Q: The target is the ribosomal-processing cysteine protease Prp from Agathobacter: MIQISIDNDAITIDGHSEDAPHGQSVPCEAVTVLVNTYIASLAEYKEPKYELWSGHFAIKLDLIKYLEGTILTRAFKAGLEMVAQAYPEYISMI

The starting nanobody, numbered sequentially, is: QVQLVESGGGLVQAGGSLRLSCAASGSISGIYIMGWYRQAPGKQRELVAVISSRGRANYADSVEGRSTISSDNAKNTVYLQLSSLKPEDTAVYYCNAKQFSGREFFAEYNYWGQGTQVTVSS

The predicted pose of the binder on its target:
């Protein structure tokens, strides 16, 4: 189960989908593309501070309150909601 | 693996200019950003400039207006042009590249060069 937590101060993603071997899970790959795109896009404006390793992503939102950061964060949140709705057996918004 | 080789450092008078180069080789697919960091003696390593794989540049405040980062994709090389150099710019300058590992869930690699010394005399 991938668990996504969103609040005003942070976005955290933890766990694995457990639907396929590592590197072959569609829900895991979908979340990974969203995270990678978010990190890469933020880096074009200001270097982001985040934690990223197998089964874990976390970012504090206080350092990305500038205009482009808020736009990118809103797009990221929308993407996370979409994949959670697409894979409710594997992805949970908490 | 990605290998980064810096060049172009040296001794320069205040007000002078230098051009640093960083050549990337190896398994470079998936590098999404490259850049330059610097570390002066007794200080923490700090960002100088980055350039994305799409060519968008971003600069630290301390060098904005005095630096230009650019890339030559045919040579897999990024350049940092420093001008109006000050003694405070004296540091070891490190090339950095960040790479996503493709399909691996939440995997990123961070590569560093050996560094090149820039010394600005007054």
């Amino acid at each position: 189960m991938i668990q996504i937590s969103i609040d005003n101060d942070a976005i955290t993603i933890d766990g694995h989908s457990e639907d396929a071997p590592h590197g072959q899970s569609v829900p895991c790959e979908a979340v990974t593309v969203l995270v990678n795109t978010y990190i890469a896009s933020l880096a074009e404006y200001k270097e982001p501070k985040y934690e990223l390793w197998s089964g874990h992503f976390a970012i504090k939102l206080d350092l990305i309150k500038y205009l482009e950061g808020t736009i990118l964060t809103r797009a990221f949140k929308a993407g996370l909601e979409m994949v959670a709705q697409a894979y409710p057996e594997y992805i949970s918004m908490i | 693996q990605v290998q980064l080789v810096e060049s172009g450092g040296g001794l320069v008078q205040a007000g002078g200019s230098l051009r640093l180069s960083c050549a990337a080789s190896g398994s470079i697919s998936g590098i999404y950003i490259m850049g330059w960091y610097r570390q002066a003696p007794g200080k923490q390593r700090e960002l100088v400039a980055v350039i994305s794989s799409r060519g968008r540049a971003n600069y630290a405040d301390s060098v904005e207006g005095r630096s230009t980062i650019s890339s030559d994709n045919a040579k897999n090389t990024v350049y940092l042009q420093l001008s109006s150099l000050k003694p405070e710019d004296t540091a070891v300058y490190y090339c950095n590249a960040k790479q996503f590992s493709g399909r691996e869930f939440f995997a990123e690699y961070n590569y560093w060069g050996q560094g090149t010394q820039v010394t600005v005399s007054s």

A: Nothing here is measured; all structures and effects on binding are model predictions.

Q: The first mutant is Ser52Thr/Phe105Leu/Phe106Leu. Binder Ser52, in CDR2, hydrogen-bonds to target Glu44. In CDR3, Phe105 lies against target His16, Cys28, Val31 and Gly55, and Phe106 nestles among residues including Ile13, Val35, Leu52 and Phe57. Does it hold on as well as before?

A: No, it is predicted to hold less well, so the starting design remains the incumbent. Thr52 keeps the hydrogen bond and both leucines retain most of their neighbours, but binder Ile33 and Asn58 lose contact. Leucine may fill the space less fully, though no single mutation can be blamed.

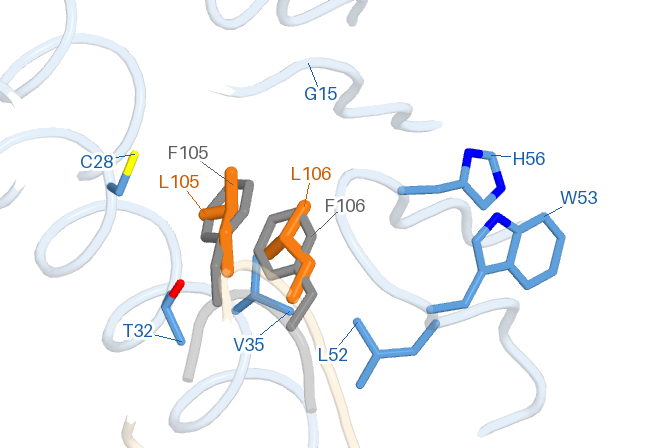
Phe106Leu and Phe105Leu near target Cys28, Val35 and Leu52, with old side chains gray, new ones orange and target residues blue. In every panel, a dashed line is a polar contact in that particular model; the text follows the consensus of the predictions, so the two can differ.

Q: Tyr32, in CDR1, rests on target Ile39 and Ala40. Would Tyr32Glu/Ser52Asp/Phe105Leu likely compromise the hold?

A: Yes, severely in the prediction, which finds no reliable binding arrangement. Plausibly, Glu32 brings charge to a nonpolar patch while Asp52 repels target Glu44.

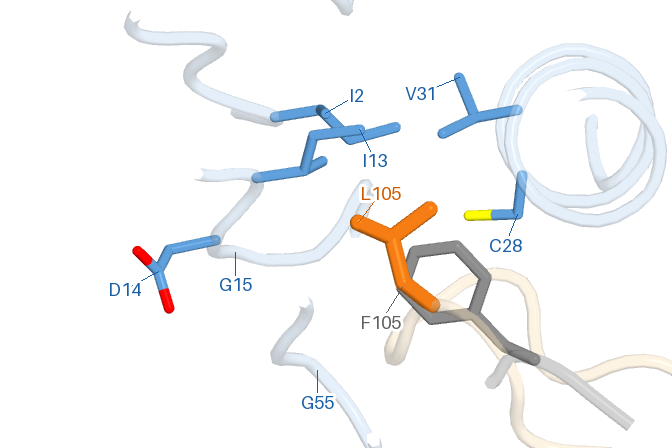
Phe105Leu near target Ile13, Cys28, Val31 and Gly55.

Q: Would Ser52Asp alone, replacing the hydroxyl that bonds to target Glu44, hurt the grip?

A: Yes, predicted binding weakens greatly, again with no dependable placement. A hydroxyl can donate a hydrogen bond to glutamate, whereas aspartate probably just sets two negative charges together. This mutation could by itself account for the previous result.

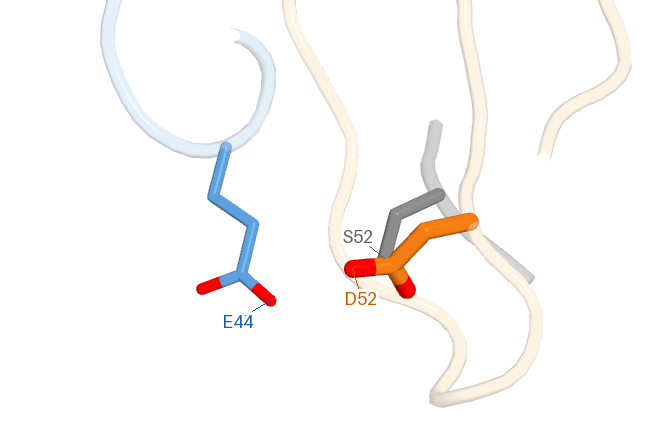
Ser52Asp beside target Glu44.

Q: Arg103, in CDR3, only grazes target Gly23 and Glu29. Which way does binding move with Arg103Lys?

A: Neither way, by prediction, and the incumbent stays. Lys103 finds no lasting partner, while binder Phe105 picks up target Thr32. The arginine apparently offers little to lose.

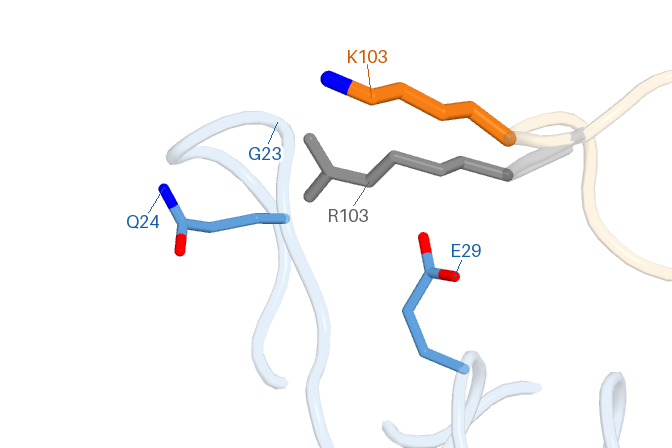
Arg103Lys near target Gly23, Gln24 and Glu29.

Q: Arg54, in CDR2, forms a salt bridge with target Glu44, and Glu104, in CDR3, brushes target Thr32. Does Arg54His/Glu104Leu hold on as well?

A: No, the computed hold is weaker. Leu104 remains marginal, and His54 hardly reaches Glu44. Histidine is shorter and mostly uncharged, so the lost salt bridge is the likelier cause.

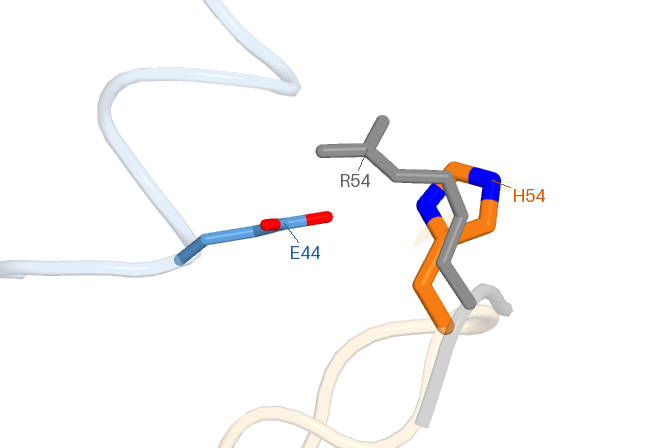
Arg54His beside target Glu44.

Q: Would Arg54Asn/Phe106Asn/Glu108Val compromise the hold? It changes that salt-bridging arginine, the enclosed phenylalanine and a CDR3 glutamate that hydrogen-bonds to target Tyr50.

A: Yes, the expected loss is large, and the model cannot place the binder with confidence. Asparagine seems ill suited to a greasy pocket, but the side chains that pair with target Glu44 and Tyr50 go too, so the causes cannot be separated.

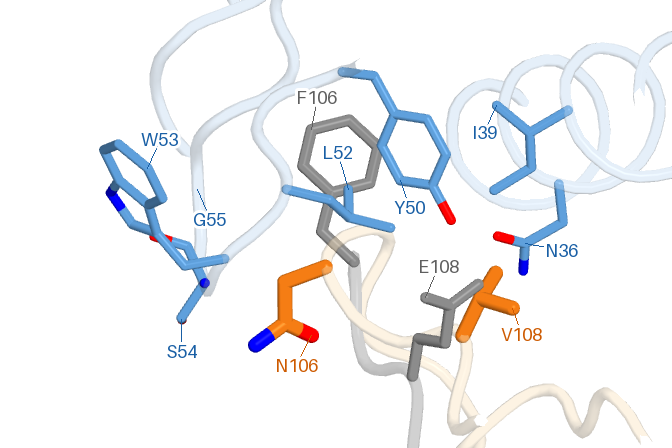
Phe106Asn and Glu108Val near target Ile39, Tyr50 and Leu52.

Q: Would Ser52Glu/Arg54Ala/Phe106Ala hurt the grip, changing two partners of target Glu44 along with the ring in the pocket?

A: Yes, it is predicted to be far weaker, with no convincing complex. It probably swaps attraction to Glu44 for repulsion, and alanine would leave the pocket largely empty.

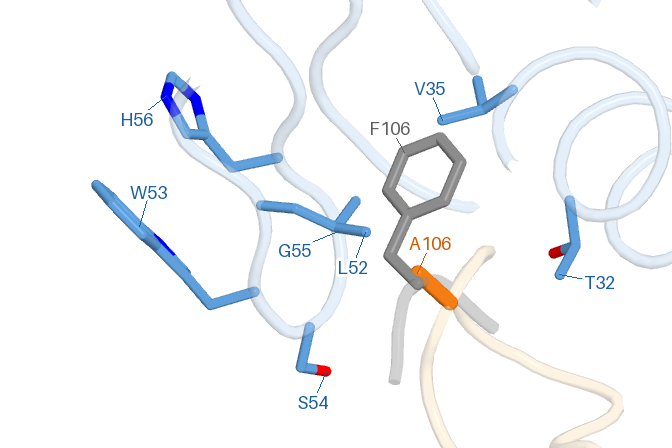
Phe106Ala near target Thr32, Val35, Leu52 and His56.

Q: In CDR1, Tyr32 covers target Ile39 and Ala40, and Ile33 meets target Ala43. What direction does Tyr32Arg/Ile33Leu take?

A: Steeply downward in the prediction, leaving the binder's position uncertain. This nonpolar stretch of helix may suit a ring better than a charged chain, though leucine's different branching could also matter.

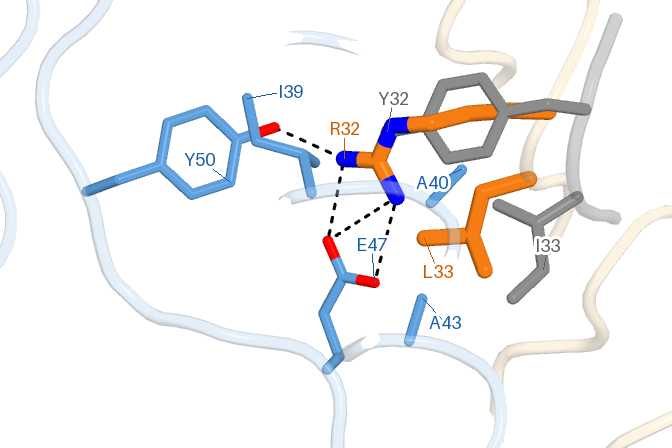
Tyr32Arg and Ile33Leu near target Ile39, Ala40 and Ala43.

Q: Arg56, in CDR2, lies along target Glu44 and Tyr45 and hydrogen-bonds to the Glu44 backbone. Lys98, in CDR3, scarcely reaches target Glu47. Does Arg56Phe/Lys98Arg hold on as well?

A: Yes, and better, by prediction, so it becomes the incumbent. Arg98 forms a salt bridge with Glu47, while binder Tyr37 loses its hydrogen bond to that residue. Phe56 keeps only the packing against Glu44. Arginine's longer reach is a plausible explanation, but neither mutation is tested alone.

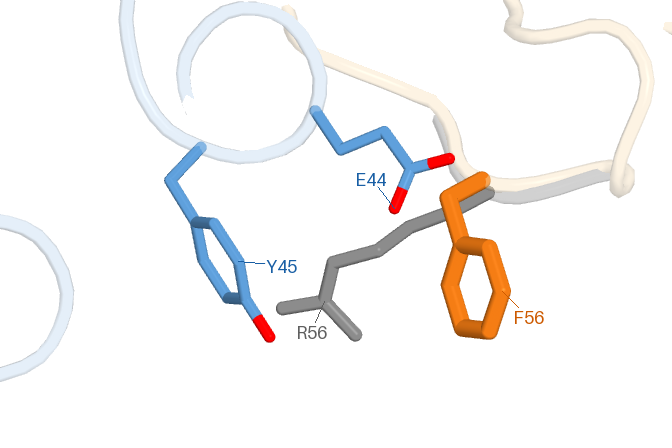
Arg56Phe beside target Glu44 and Tyr45.

Q: Phe100, in CDR3, sits on target Asn36 and Ile39. Would Phe100Leu compromise the new incumbent's hold?

A: Yes, the modelled hold is much weaker. Leu100 touches only Asn36, and binder Tyr32 also loses Ile39. The broad ring probably covers this helix face better than leucine can.

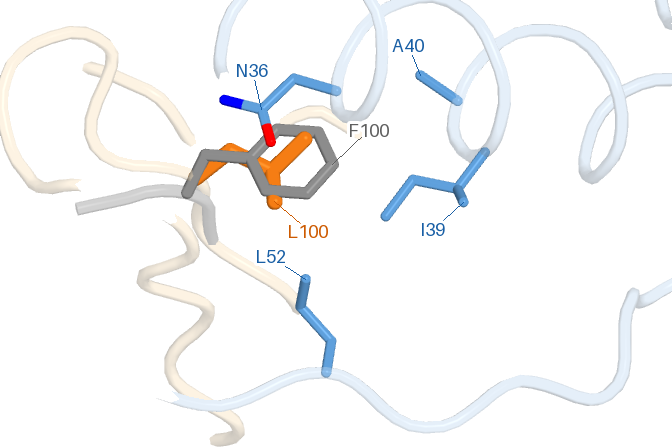
Phe100Leu near target Asn36, Ile39 and Ala40.

Q: Would Arg54Glu, at the salt bridge to target Glu44, hurt the grip?

A: Yes, predicted binding falls sharply, and no trustworthy arrangement emerges. Reversing the charge likely turns attraction into repulsion, echoing Ser52Asp beside the same target glutamate.

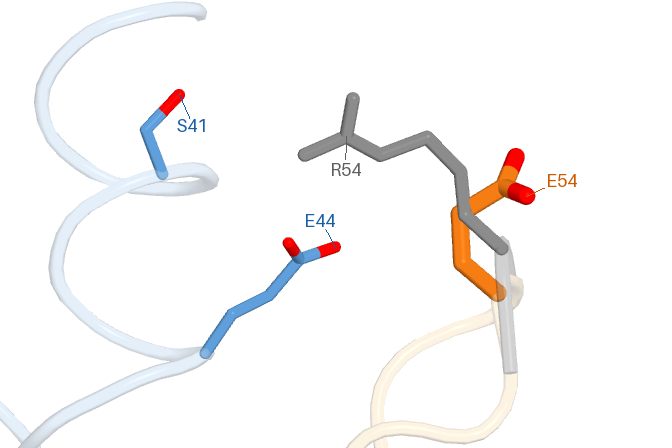
Arg54Glu near target Ser41 and Glu44.

Q: In this incumbent, Arg103 hydrogen-bonds to the backbone of target Gly23 and forms a salt bridge with target Glu29. Which way does Arg103Lys move binding now?

A: There is essentially no predicted change, and the incumbent stays. Lys103 keeps neither interaction, so the contacts do not explain the tie. Perhaps those bonds are too fleeting to add much.

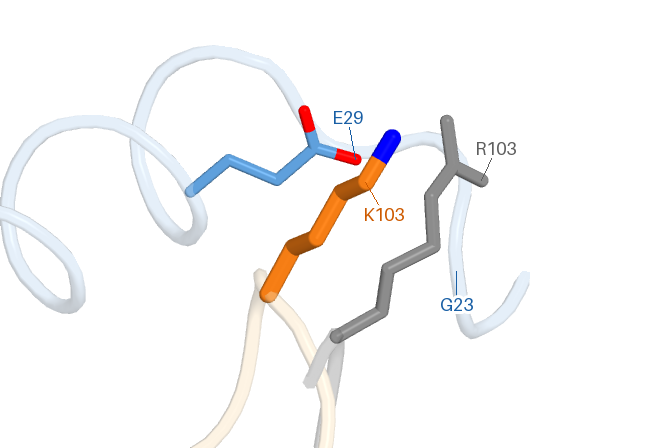
Arg103Lys near target Gly23 and Glu29.

Q: Arg54 pairs with target Glu44, Ala57 in CDR2 just skims it, and Arg98 pairs with target Glu47. Does Arg54Lys/Ala57Lys/Arg98Phe hold on as well?

A: No, it is predicted to hold far less well, without a credible placement. Phenylalanine cannot form the salt bridge to Glu47, and either lysine may fit poorly. Extra positive charge near Glu44 does not appear to compensate.

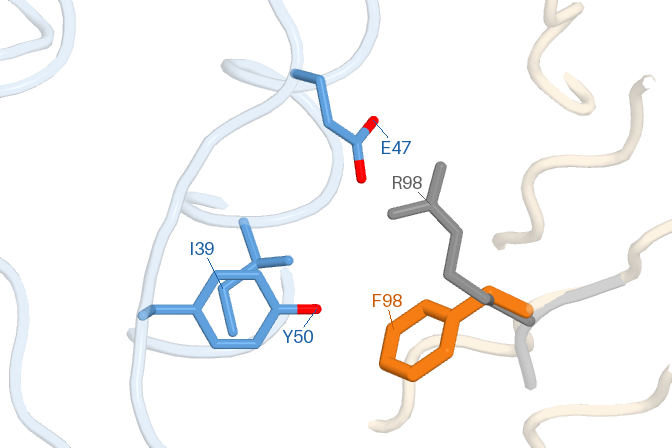
Arg98Phe near target Ile39, Glu47 and Tyr50, with the mutant laid onto the earlier design's pose.

Q: Asn58, in CDR2, leans on target Tyr45. Would Asn58Arg compromise the hold?

A: Unlikely; the predicted hold tightens, and this becomes the incumbent. Arg58 stretches along target Tyr45, Lys46 and Glu47, hydrogen-bonds to the Ala43 backbone and forms a salt bridge with Glu47. Its length and charge seem well matched to the end of this helix and the loop beyond.

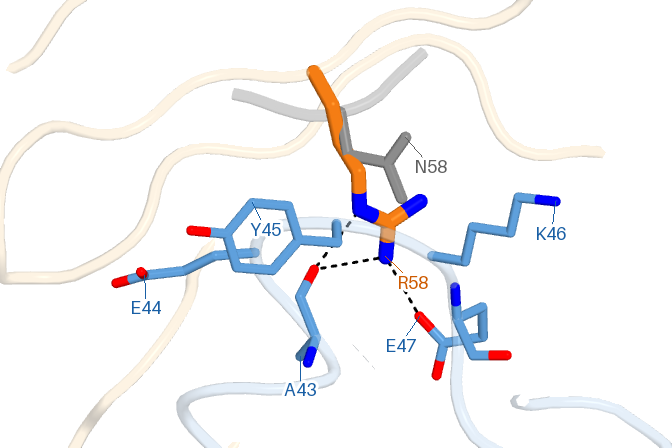
Asn58Arg near target Ala43, Tyr45, Lys46 and Glu47.

Q: Phe56 rests on target Glu44, Arg103 now only brushes target Gly23, and Phe105 contacts target His16, Cys28, Val31 and Gly55. Would Phe56Arg/Arg103Ile/Phe105Ser hurt the grip?

A: No, the computed grip improves, and all three mutations carry forward. Arg56 regains target Tyr45 and its hydrogen bond to the Glu44 backbone. Ile103 settles against target Glu29 and Val33, and the backbone of binder Gly102 bonds to target Asn36. Ser105 gives up the ring's contacts and merely grazes target Thr32. CDR3 may sit better along the helix this way, although the credit cannot be divided.

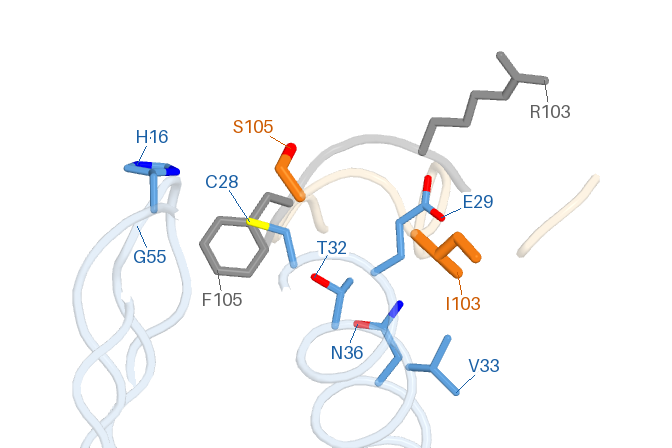
Phe105Ser and Arg103Ile near target Cys28, Glu29, Thr32 and Val33.

Q: Arg98 pairs with target Glu47, and Phe106 still occupies its pocket. What direction does Arg98Lys/Phe106Val take?

A: Downward, in the prediction. Lys98 hardly reaches Glu47. Val106 keeps target Thr32, Val35 and Leu52 and makes backbone hydrogen bonds, but loses others, including Ile13, Val31 and Phe57. Both replacements look too short, and new contacts by binder Tyr32 and Phe100 do not make up the difference.

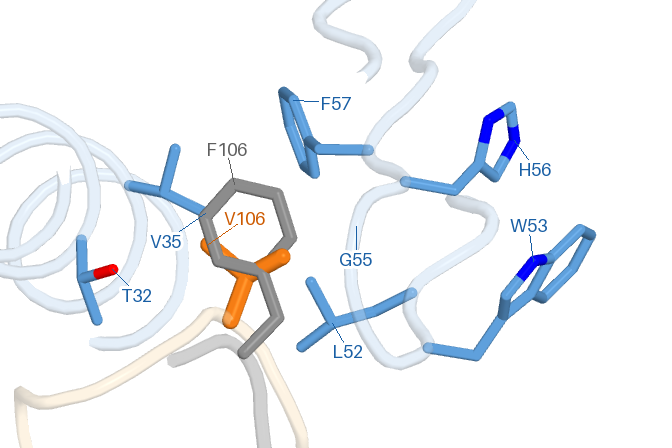
Phe106Val near target Thr32, Val35, Leu52 and Phe57.

Q: Arg58 spans target Ala43, Tyr45, Lys46 and Glu47. Does Arg58Asn hold on as well?

A: No, the expected hold loosens. Asn58 touches Tyr45 and bonds to its backbone, but the salt bridge to Glu47 is gone. The forward and reverse mutations agree that arginine is favored, probably for its reach and charge.

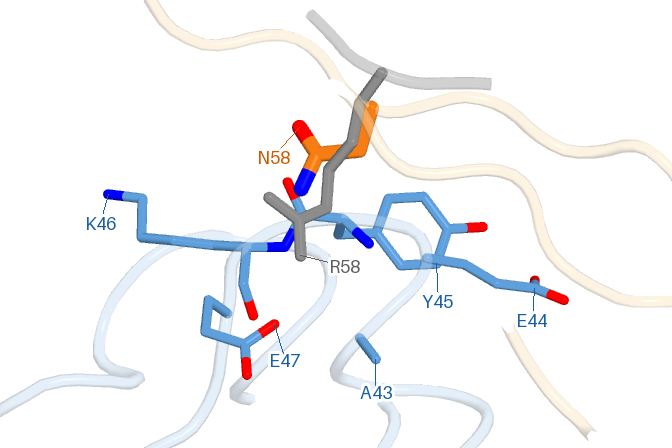
Arg58Asn near target Ala43, Tyr45, Lys46 and Glu47.

Q: Phe100 still lies on target Asn36 and Ile39. Would Phe100Leu compromise the hold in this background?

A: Yes, the predicted hold weakens, though less drastically than before. Leu100 keeps both neighbours, and binder Tyr32 gains a hydrogen bond to target Tyr50, so the contacts alone do not explain it. The ring may simply cover more surface.

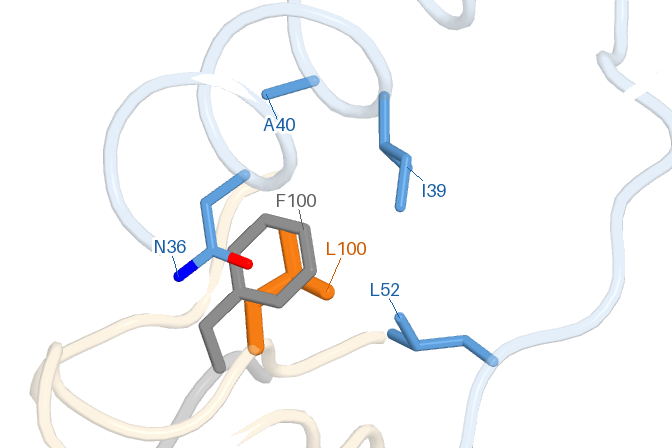
Phe100Leu near target Asn36, Ile39 and Leu52.

Q: Ile33 meets target Ala43, and Phe106 reaches target Ile13, Val31 and Phe57 in the pocket. Would Ile33Thr/Phe106Leu hurt the grip?

A: Yes, modelled binding weakens. Thr33 nearly loses Ala43, and Leu106 keeps target Thr32, Val35, Leu52 and His56 but misses Ile13, Val31 and Phe57. Reduced nonpolar packing at either site could be responsible.

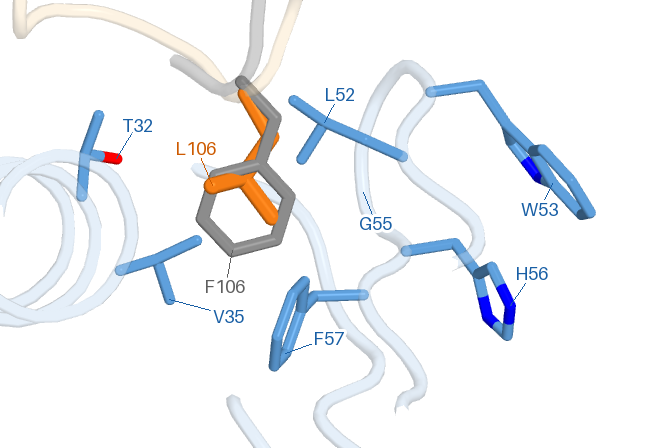
Phe106Leu near target Val35, Leu52, His56 and Phe57.

Q: Which design is best overall?

A: The incumbent carrying Asn58Arg/Lys98Arg/Arg103Ile/Phe105Ser, with position 56 back to arginine. It is predicted to bind far better than the start, with a confidently modelled interface.

Its sequence is: QVQLVESGGGLVQAGGSLRLSCAASGSISGIYIMGWYRQAPGKQRELVAVISSRGRARYADSVEGRSTISSDNAKNTVYLQLSSLKPEDTAVYYCNARQFSGIESFAEYNYWGQGTQVTVSS

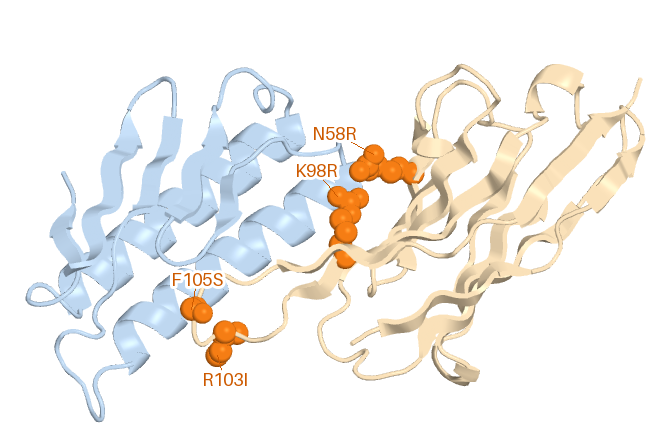
The final complex, with the target pale blue, the binder pale orange and side chains that differ from the start as orange spheres.

Q: What does this target want from a binder?

A: The predictions favor hydrogen-bond donors and positive charge around target Glu44 and Glu47. Binder Ser52, Arg54 and Arg56 address Glu44, while Arg58 and Arg98 reach Glu47. The evidence for arginine is clearest at 58.

They also favor nonpolar cover along the target helix: binder Phe100 and Tyr32 over Ile39, Ile33 on Ala43, and Ile103 against Val33. Binder Phe106 fills the pocket between helix and strands, and every mutant replacing it fares worse, though always alongside other mutations. Binder Glu108 adds a hydrogen bond to target Tyr50. Position 105 can do without a ring, at least together with Arg56 and Ile103, and position 103 needs no charge.

The predictions argue most directly against acidic residues at binder positions 52 and 54 and leucine at 100. More tentatively, they disfavor charge at 32 and smaller side chains at 98 and 106.